# A nanobody against a DegV family protein

The starting design is a nanobody of 123 residues that lies across a helix, a loop and a strand of its target, a DegV family protein from Anaerolineae.

Target sequence: MELVNSIRTRKKTIDRMLQLVEDGIGGRSPVRISVFHALANETAEELIGIALARFSPIECILSEISPVVGSHVGPGTVAIAYQAGG

Starting nanobody: QVQLQESGGGLVQAGGSLRLSCTASGRTDSIYLMGWFRQAPGKDREFVAAIRWRSGGTDNAGSVKGRFTISRDNAKNTVYLQMNSLKPEDTAVYYCAAYLVEVGLPATFRRYWGQGTQVTVSS

The two are predicted to dock like this:
Amino acid sequence: MELVNSIRTRKKTIDRMLQLVEDGIGGRSPVRISVFHALANETAEELIGIALARFSPIECILSEISPVVGSHVGPGTVAIAYQAGG
Amino acid sequence: QVQLQESGGGLVQAGGSLRLSCTASGRTDSIYLMGWFRQAPGKDREFVAAIRWRSGGTDNAGSVKGRFTISRDNAKNTVYLQMNSLKPEDTAVYYCAAYLVEVGLPATFRRYWGQGTQVTVSS
């Protein structure tokens, strides 16, 4: 599993995250995706919807980061990890 | 789990229209997103269009934008793909797909396929 950008999320940042994931997948299959967030469920669900359509993963997991970890990375943080090929 | 049944495929001349339907049965309360993919001979299955089940938000592949419209009828658990201005390169088996969500910590989204319906566009 490769982690692509664990960064705080803004609207334009989602587009960049999705492009980095697409480049990393490189057309390989199957694709598995995990999305993590800190108090950013609405943003994470938007990312999930786009990722499901765009990357057609066989599985996608949505996890909320624990409150302790979330206070360190900051509210609004979204991260995406993927596994491709294999 | 969920069963997906496509219908509406067939033979049509270039420039024509077809409307595909896909009806879900089984665990339909867990549907998060439904959509259409297609597979032409010798090619990988590719994304066509999708609709988020609750919000109705849609996404279309660039190659079909402006020509294909996805819609839904939640009461019938059915998704539709209206295909206009069809081209020979749209010839493919069209597959209905659904992502079901298992709500939890973590929430998991899993993909299910229909059996496919053939669309053939002659020149």

Residues are numbered sequentially along each chain, without an antibody numbering scheme. All structures and outcomes here are computed, and none has been confirmed by experiment.

The nanobody's CDR3 loop runs alongside the target's strand, where A107 and F109 form backbone hydrogen bonds with target L62 and C60. Nearby, binder R110 makes a salt bridge with target E59, and binder P106 rests on target I61 and S63. The binder's Y32, Y99 and F109 gather around L52 of the target's helix, while framework residues F47 and F37 lie against target A53 and S56.

Each step edits the template, meaning the best design so far, and is compared with it.

## CDR3 along the target's strand

Step 1 is A107V/T108W/F109V. In the template, A107 pairs with the backbone of target L62, T108 leans on E59, and F109 both pairs with C60 and covers I48 and L52. Predicted binding is much weaker, and no reliable pose emerges. Valine at 109 may be too short to reach the helix, but any of the three edits could be responsible.

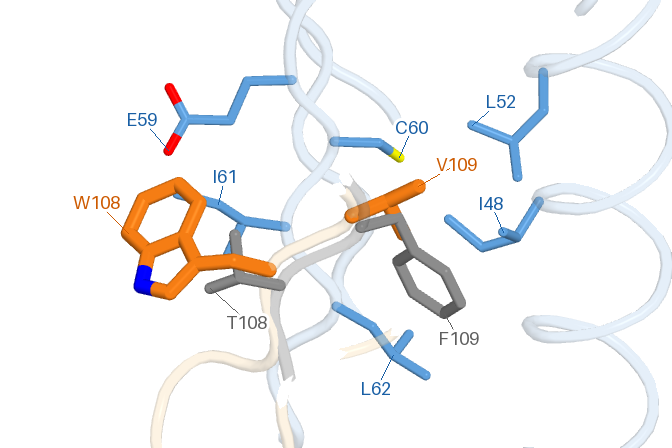
F109V and T108W, laid onto the earlier pose near target I48, L52 and E59 to L62, with old side chains gray, new ones orange and target residues blue. Each close-up shows one of several predicted models, with close polar atoms joined by dashes; the text goes by what most predictions agree on, which may be fewer bonds.

Step 2, Y99V/T108Y/R110L, also lies within CDR3. Y99 rests on target L52 and P57 and hydrogen bonds to the P57 backbone, while T108 and R110 both meet target E59. The variant is predicted to bind far more weakly and cannot be placed with confidence. It gives up an aromatic ring and a positive charge while adding bulk at 108, and these effects cannot be separated.

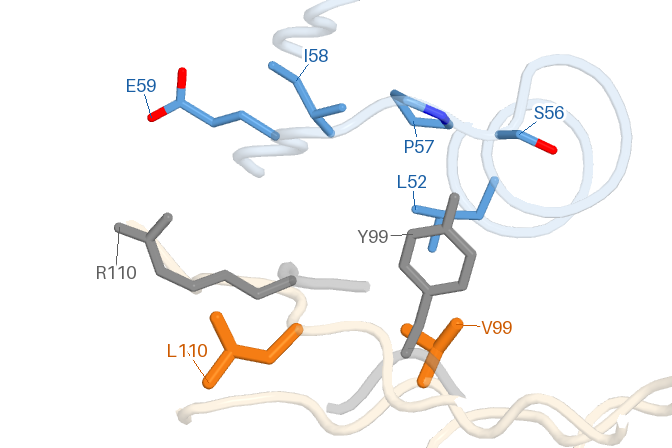
Y99V and R110L beside target L52 and S56 to E59.

## CDR1 at the target's helix

Step 3 makes the single edit Y32N. This CDR1 tyrosine lies on target I48 and L52 and forms a hydrogen bond to the backbone of E45. Predicted binding falls sharply, leaving the pose uncertain. A short, polar asparagine is probably a poor cover for these hydrophobic side chains.

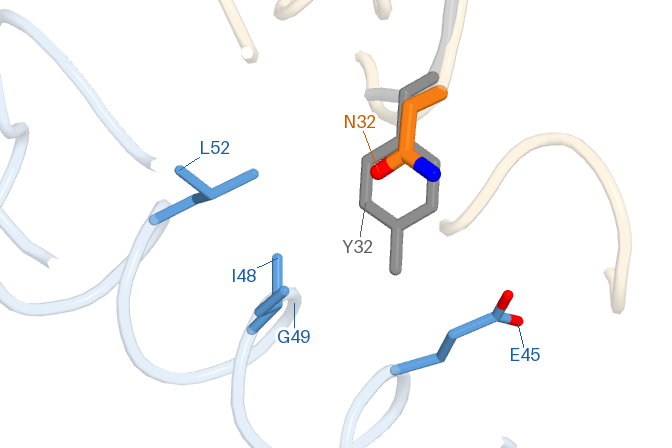
Y32N with target E45, I48, G49 and L52.

Step 4, Y32L, puts a hydrophobic residue in place of the same ring over target I48 and L52. Predicted binding is again much weaker, with no dependable pose. Hydrophobicity alone appears insufficient here, perhaps because a branched leucine lacks the reach and flat face of an aromatic ring.

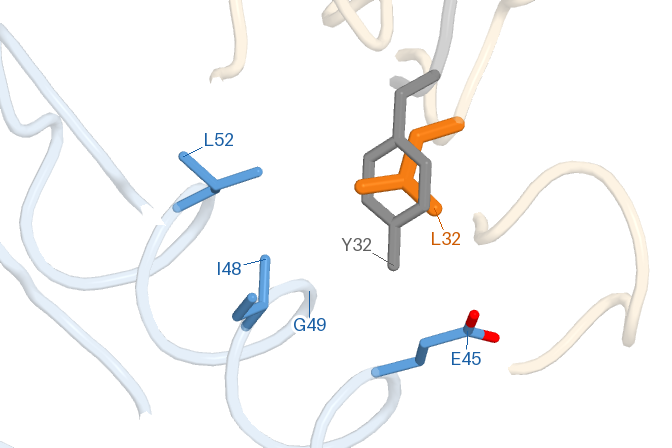
Y32L against target E45, I48, G49 and L52.

## Around the target's helix, loop and strand

In step 5 the edit is R111M, in CDR3. The arginine hydrogen bonds with target S56, including its backbone, and lies against I58. Predicted binding is weaker, and the model does not settle on a pose. Methionine keeps a long side chain while dropping the charge, but the contacts do not establish why it fares worse.

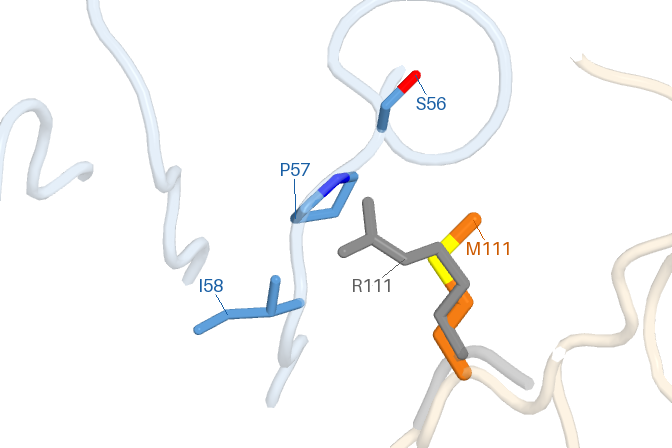
R111M beside target S56, P57 and I58.

Step 6 combines Y32N/P106W/F109W. Y32 and F109 share target I48 and L52, and P106 sits on I61 and S63. The prediction is for far weaker binding, without a trustworthy pose. Since Y32N causes a large loss by itself, this step says little about either tryptophan.

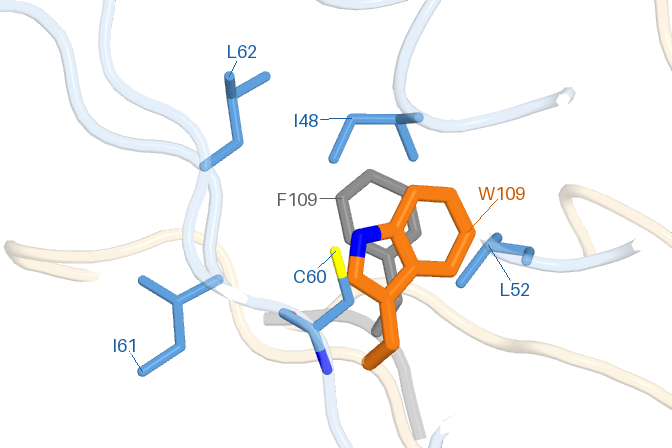
F109W, laid onto the earlier pose among target I48, L52 and C60 to L62.

Step 7, F109E, changes only the CDR3 ring that lies against target I48, L52 and C60. Predicted binding becomes much weaker, and the binder has no well-defined placement. Glutamate could in principle keep the backbone pairing with C60, so the likelier problem is its side chain. Burying a charge among nonpolar groups strips away its water and offers nothing in return.

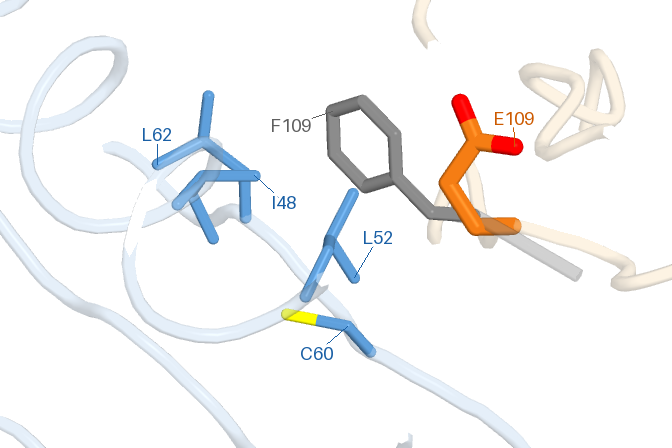
F109E with target I48, L52, C60 and L62.

Step 8 is L33I, at a CDR1 leucine that only grazes target G49 and L52. The isomer is predicted to bind far more weakly and yields no reliable pose. Such light contact does not explain the size of the effect. Isoleucine branches closer to the backbone, which might disturb the shape of CDR1 or the position of the neighboring Y32.

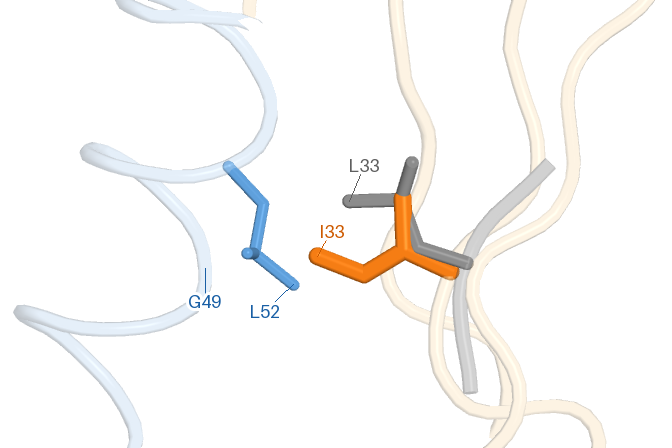
L33I near target G49 and L52.

Step 9, T108P, replaces the threonine that leans on target E59, between the binder's strand-pairing residues 107 and 109. Predicted binding is much weaker and the pose is unresolved. Proline restricts the backbone and removes its amide hydrogen, so it may distort the stretch that has to line up with the target's strand.

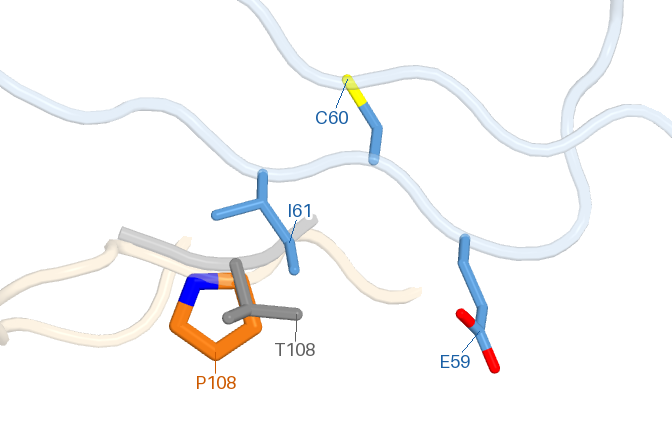
T108P alongside target E59, C60 and I61.

Step 10 tests Y99L alone. The tyrosine covers target L52 and P57 and hydrogen bonds to the P57 backbone. A large drop in predicted binding follows, with no convincing pose. Leucine has neither the ring nor the hydroxyl, and either or both may be needed where the target's helix turns into its loop.

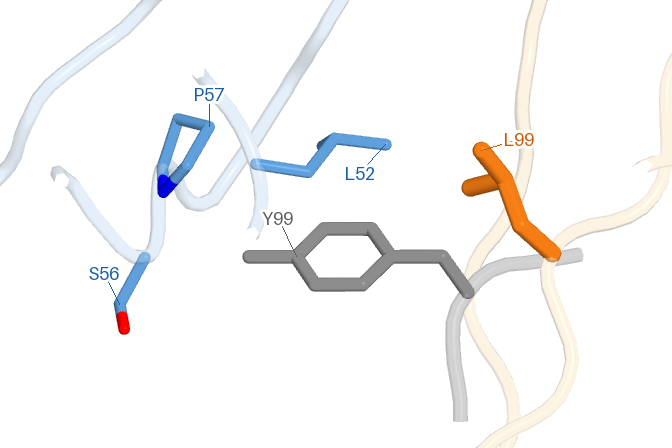
Y99L with target L52, S56 and P57.

## The CDR1 and CDR3 surfaces

Step 11 is D29E/Y32F/T108V. D29 in CDR1 has no lasting contact with the target, Y32 lies on I48 and L52 while bonding to the E45 backbone, and T108 leans on E59. Predicted binding is stronger, and this variant becomes the template.

Binder E29 still has no steady partner, and V108 only brushes target C60 and I61. F32 loses the hydrogen bond but lies across target I48, G49 and L52. Together with steps 3 and 4, this suggests that position 32 needs the ring more than the hydroxyl. The gain cannot be assigned to any one of the three edits.

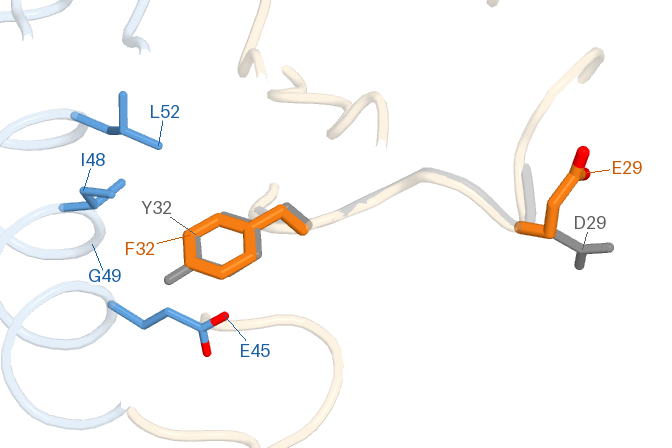
Y32F and D29E, shown with target E45, I48, G49 and L52.

Step 12, A107P, alters the residue that pairs with the backbone of target L62. Predicted binding is essentially unchanged, so the template keeps alanine. P107 retains the hydrogen bond, presumably through its carbonyl oxygen, since proline has no amide hydrogen to donate. Binder V108 gains contact with target I61, while P106 loses contact with S63. The backbone seems able to accept proline here, in contrast to position 108.

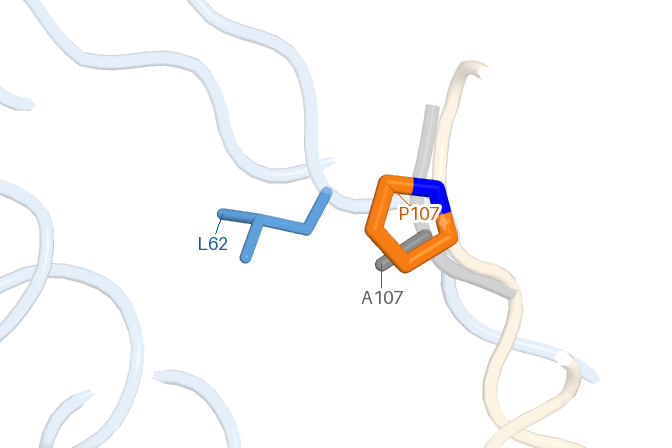
A107P opposite target L62.

Step 13 makes R52I/Y99D/R111G. The binder's R52, in CDR2, lightly touches target E46 and G49, and Y99 holds its place on L52 and P57. In this template, R111 bonds to the backbones of target S56 and I58 and rests on I58. Predicted binding is far weaker, and no pose is well supported. Y99D is a plausible cause, given the loss with leucine there, but the combination does not isolate it.

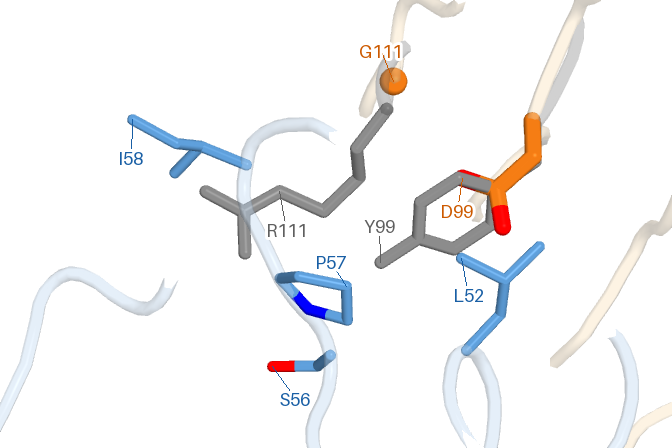
Y99D and R111G, laid onto the earlier pose by target L52, S56, P57 and I58.

Step 14, Y99I, again replaces the tyrosine that sits on target L52 and bonds to P57. The model predicts much weaker binding and cannot place the binder reliably. Isoleucine, like leucine, probably cannot span this part of the target, and its side chain offers no hydrogen bond.

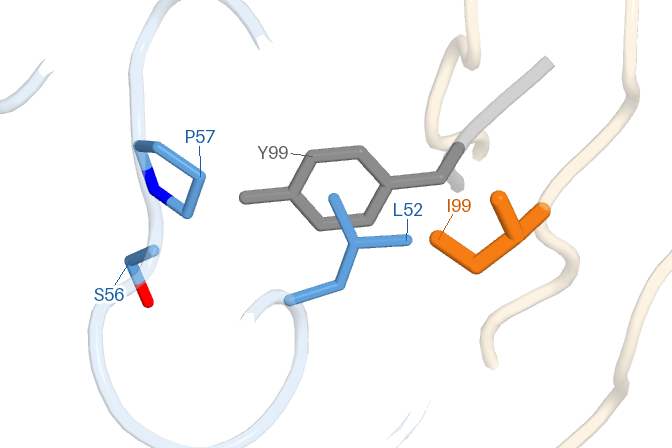
Y99I near target L52, S56 and P57.

Step 15 is L33K. In the current template, the leucine rests against target G49. Predicted binding weakens greatly, leaving the pose in doubt. Glycine exposes a flat patch of helix with no charge to complement lysine. Because isoleucine also fares poorly, the position probably depends on leucine's shape as well as its nonpolar character.

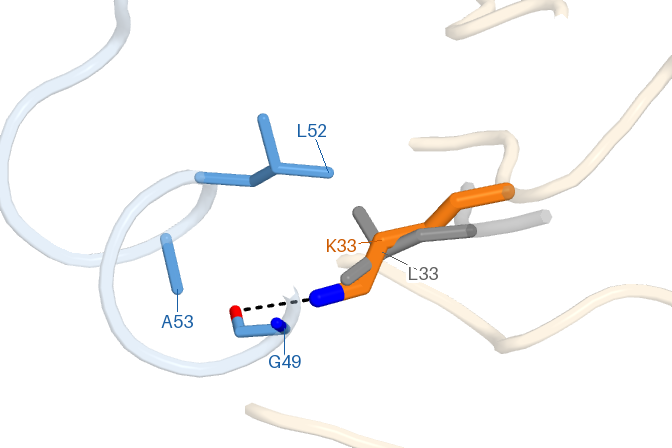
L33K facing target G49, L52 and A53.

## The flanks of CDR3

Step 16 makes R111G by itself, removing the side chain from a residue that lies on target I58 and bonds to the S56 and I58 backbones. Predicted binding is stronger, and the edit joins the template.

G111 makes only faint contact with I58, but other contacts appear: binder F37 meets target A53, V108 meets E59, and framework W113 meets S56. A small, flexible residue may let the surrounding surface settle closer, which the long methionine of step 5, tried on an earlier template, might not allow. The result also suggests that the loss in step 13 came from its other edits.

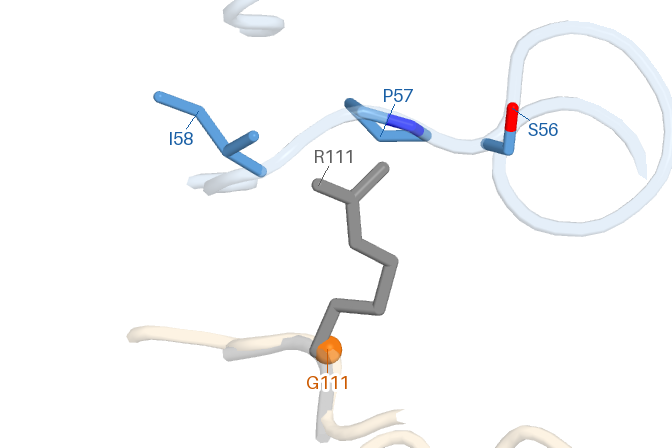
R111G beside target S56, P57 and I58.

Step 17, V103R, changes a CDR3 valine that has no steady contact with the target. The variant has stronger predicted binding and becomes the template. R103 forms a salt bridge with target E45, and the binder's framework R45 gains a hydrogen bond to target S56. Arginine's length and positive charge probably let it reach an acidic group on the helix without sacrificing an existing contact.

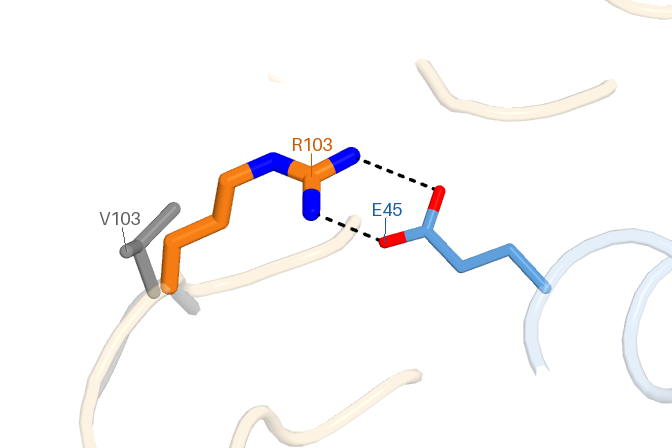
V103R with target E45.

Step 18 is R103P/R110K/G111D. R103 and R110 form salt bridges with target E45 and E59, respectively, and G111 just brushes I58. Predicted binding is much weaker, with no credible pose, and the template stays as it is. Proline cannot bridge to E45, lysine has less reach than arginine, and aspartate brings a negative charge near target E59. Any of these could contribute.

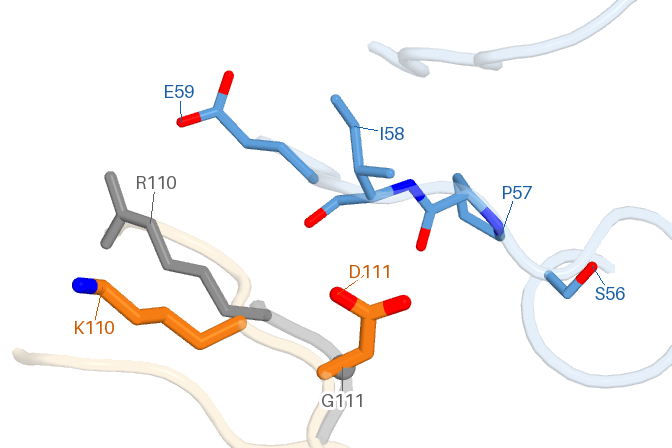
R110K and G111D, laid onto the earlier pose along target S56 to E59.

## What this target wants from a binder

The best design comes from step 17 and carries D29E/Y32F/V103R/T108V/R111G. Its predicted binding is much stronger than that of the starting design, and its interface is modelled with confidence.

Final nanobody: QVQLQESGGGLVQAGGSLRLSCTASGRTESIFLMGWFRQAPGKDREFVAAIRWRSGGTDNAGSVKGRFTISRDNAKNTVYLQMNSLKPEDTAVYYCAAYLVERGLPAVFRGYWGQGTQVTVSS

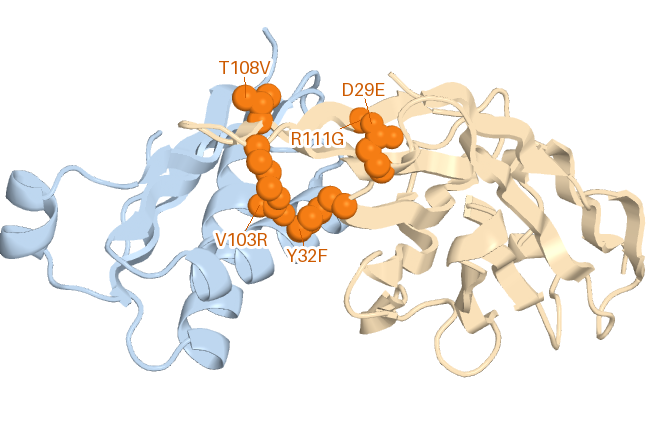
The final complex, with the target pale blue, the binder pale orange and side chains that differ from the start as orange spheres.

The predictions favor aromatic cover for the hydrophobic patch formed by target I48, L52, P57 and C60. Binder F32 rests on L52, F109 on I48 and C60, and Y99 on L52, S56 and P57, with a hydrogen bond to the P57 backbone. Leucine is favored at 33, against target G49. The binder's framework F37, F47, R45 and W113 add contacts around target A53 and S56, although none was varied.

Along the target's strand, the favored designs keep the backbone pairing of binder 107 with L62 and of 109 with C60. Alanine or proline serves at 107, and threonine or valine fits at 108. At the margins, the predictions favor glycine at 111 and arginine at 103, facing target E45. R110 keeps its bridge to target E59, though it was never edited alone.

The predictions argue against aliphatic or small polar replacements at binder 32, aliphatic ones at 99, a negative charge at 109, isoleucine or lysine at 33, proline at 108 and methionine at 111. Overall, they favor an aromatic core beside an undistorted strand pairing, with positive charges reaching the target's glutamates on either side.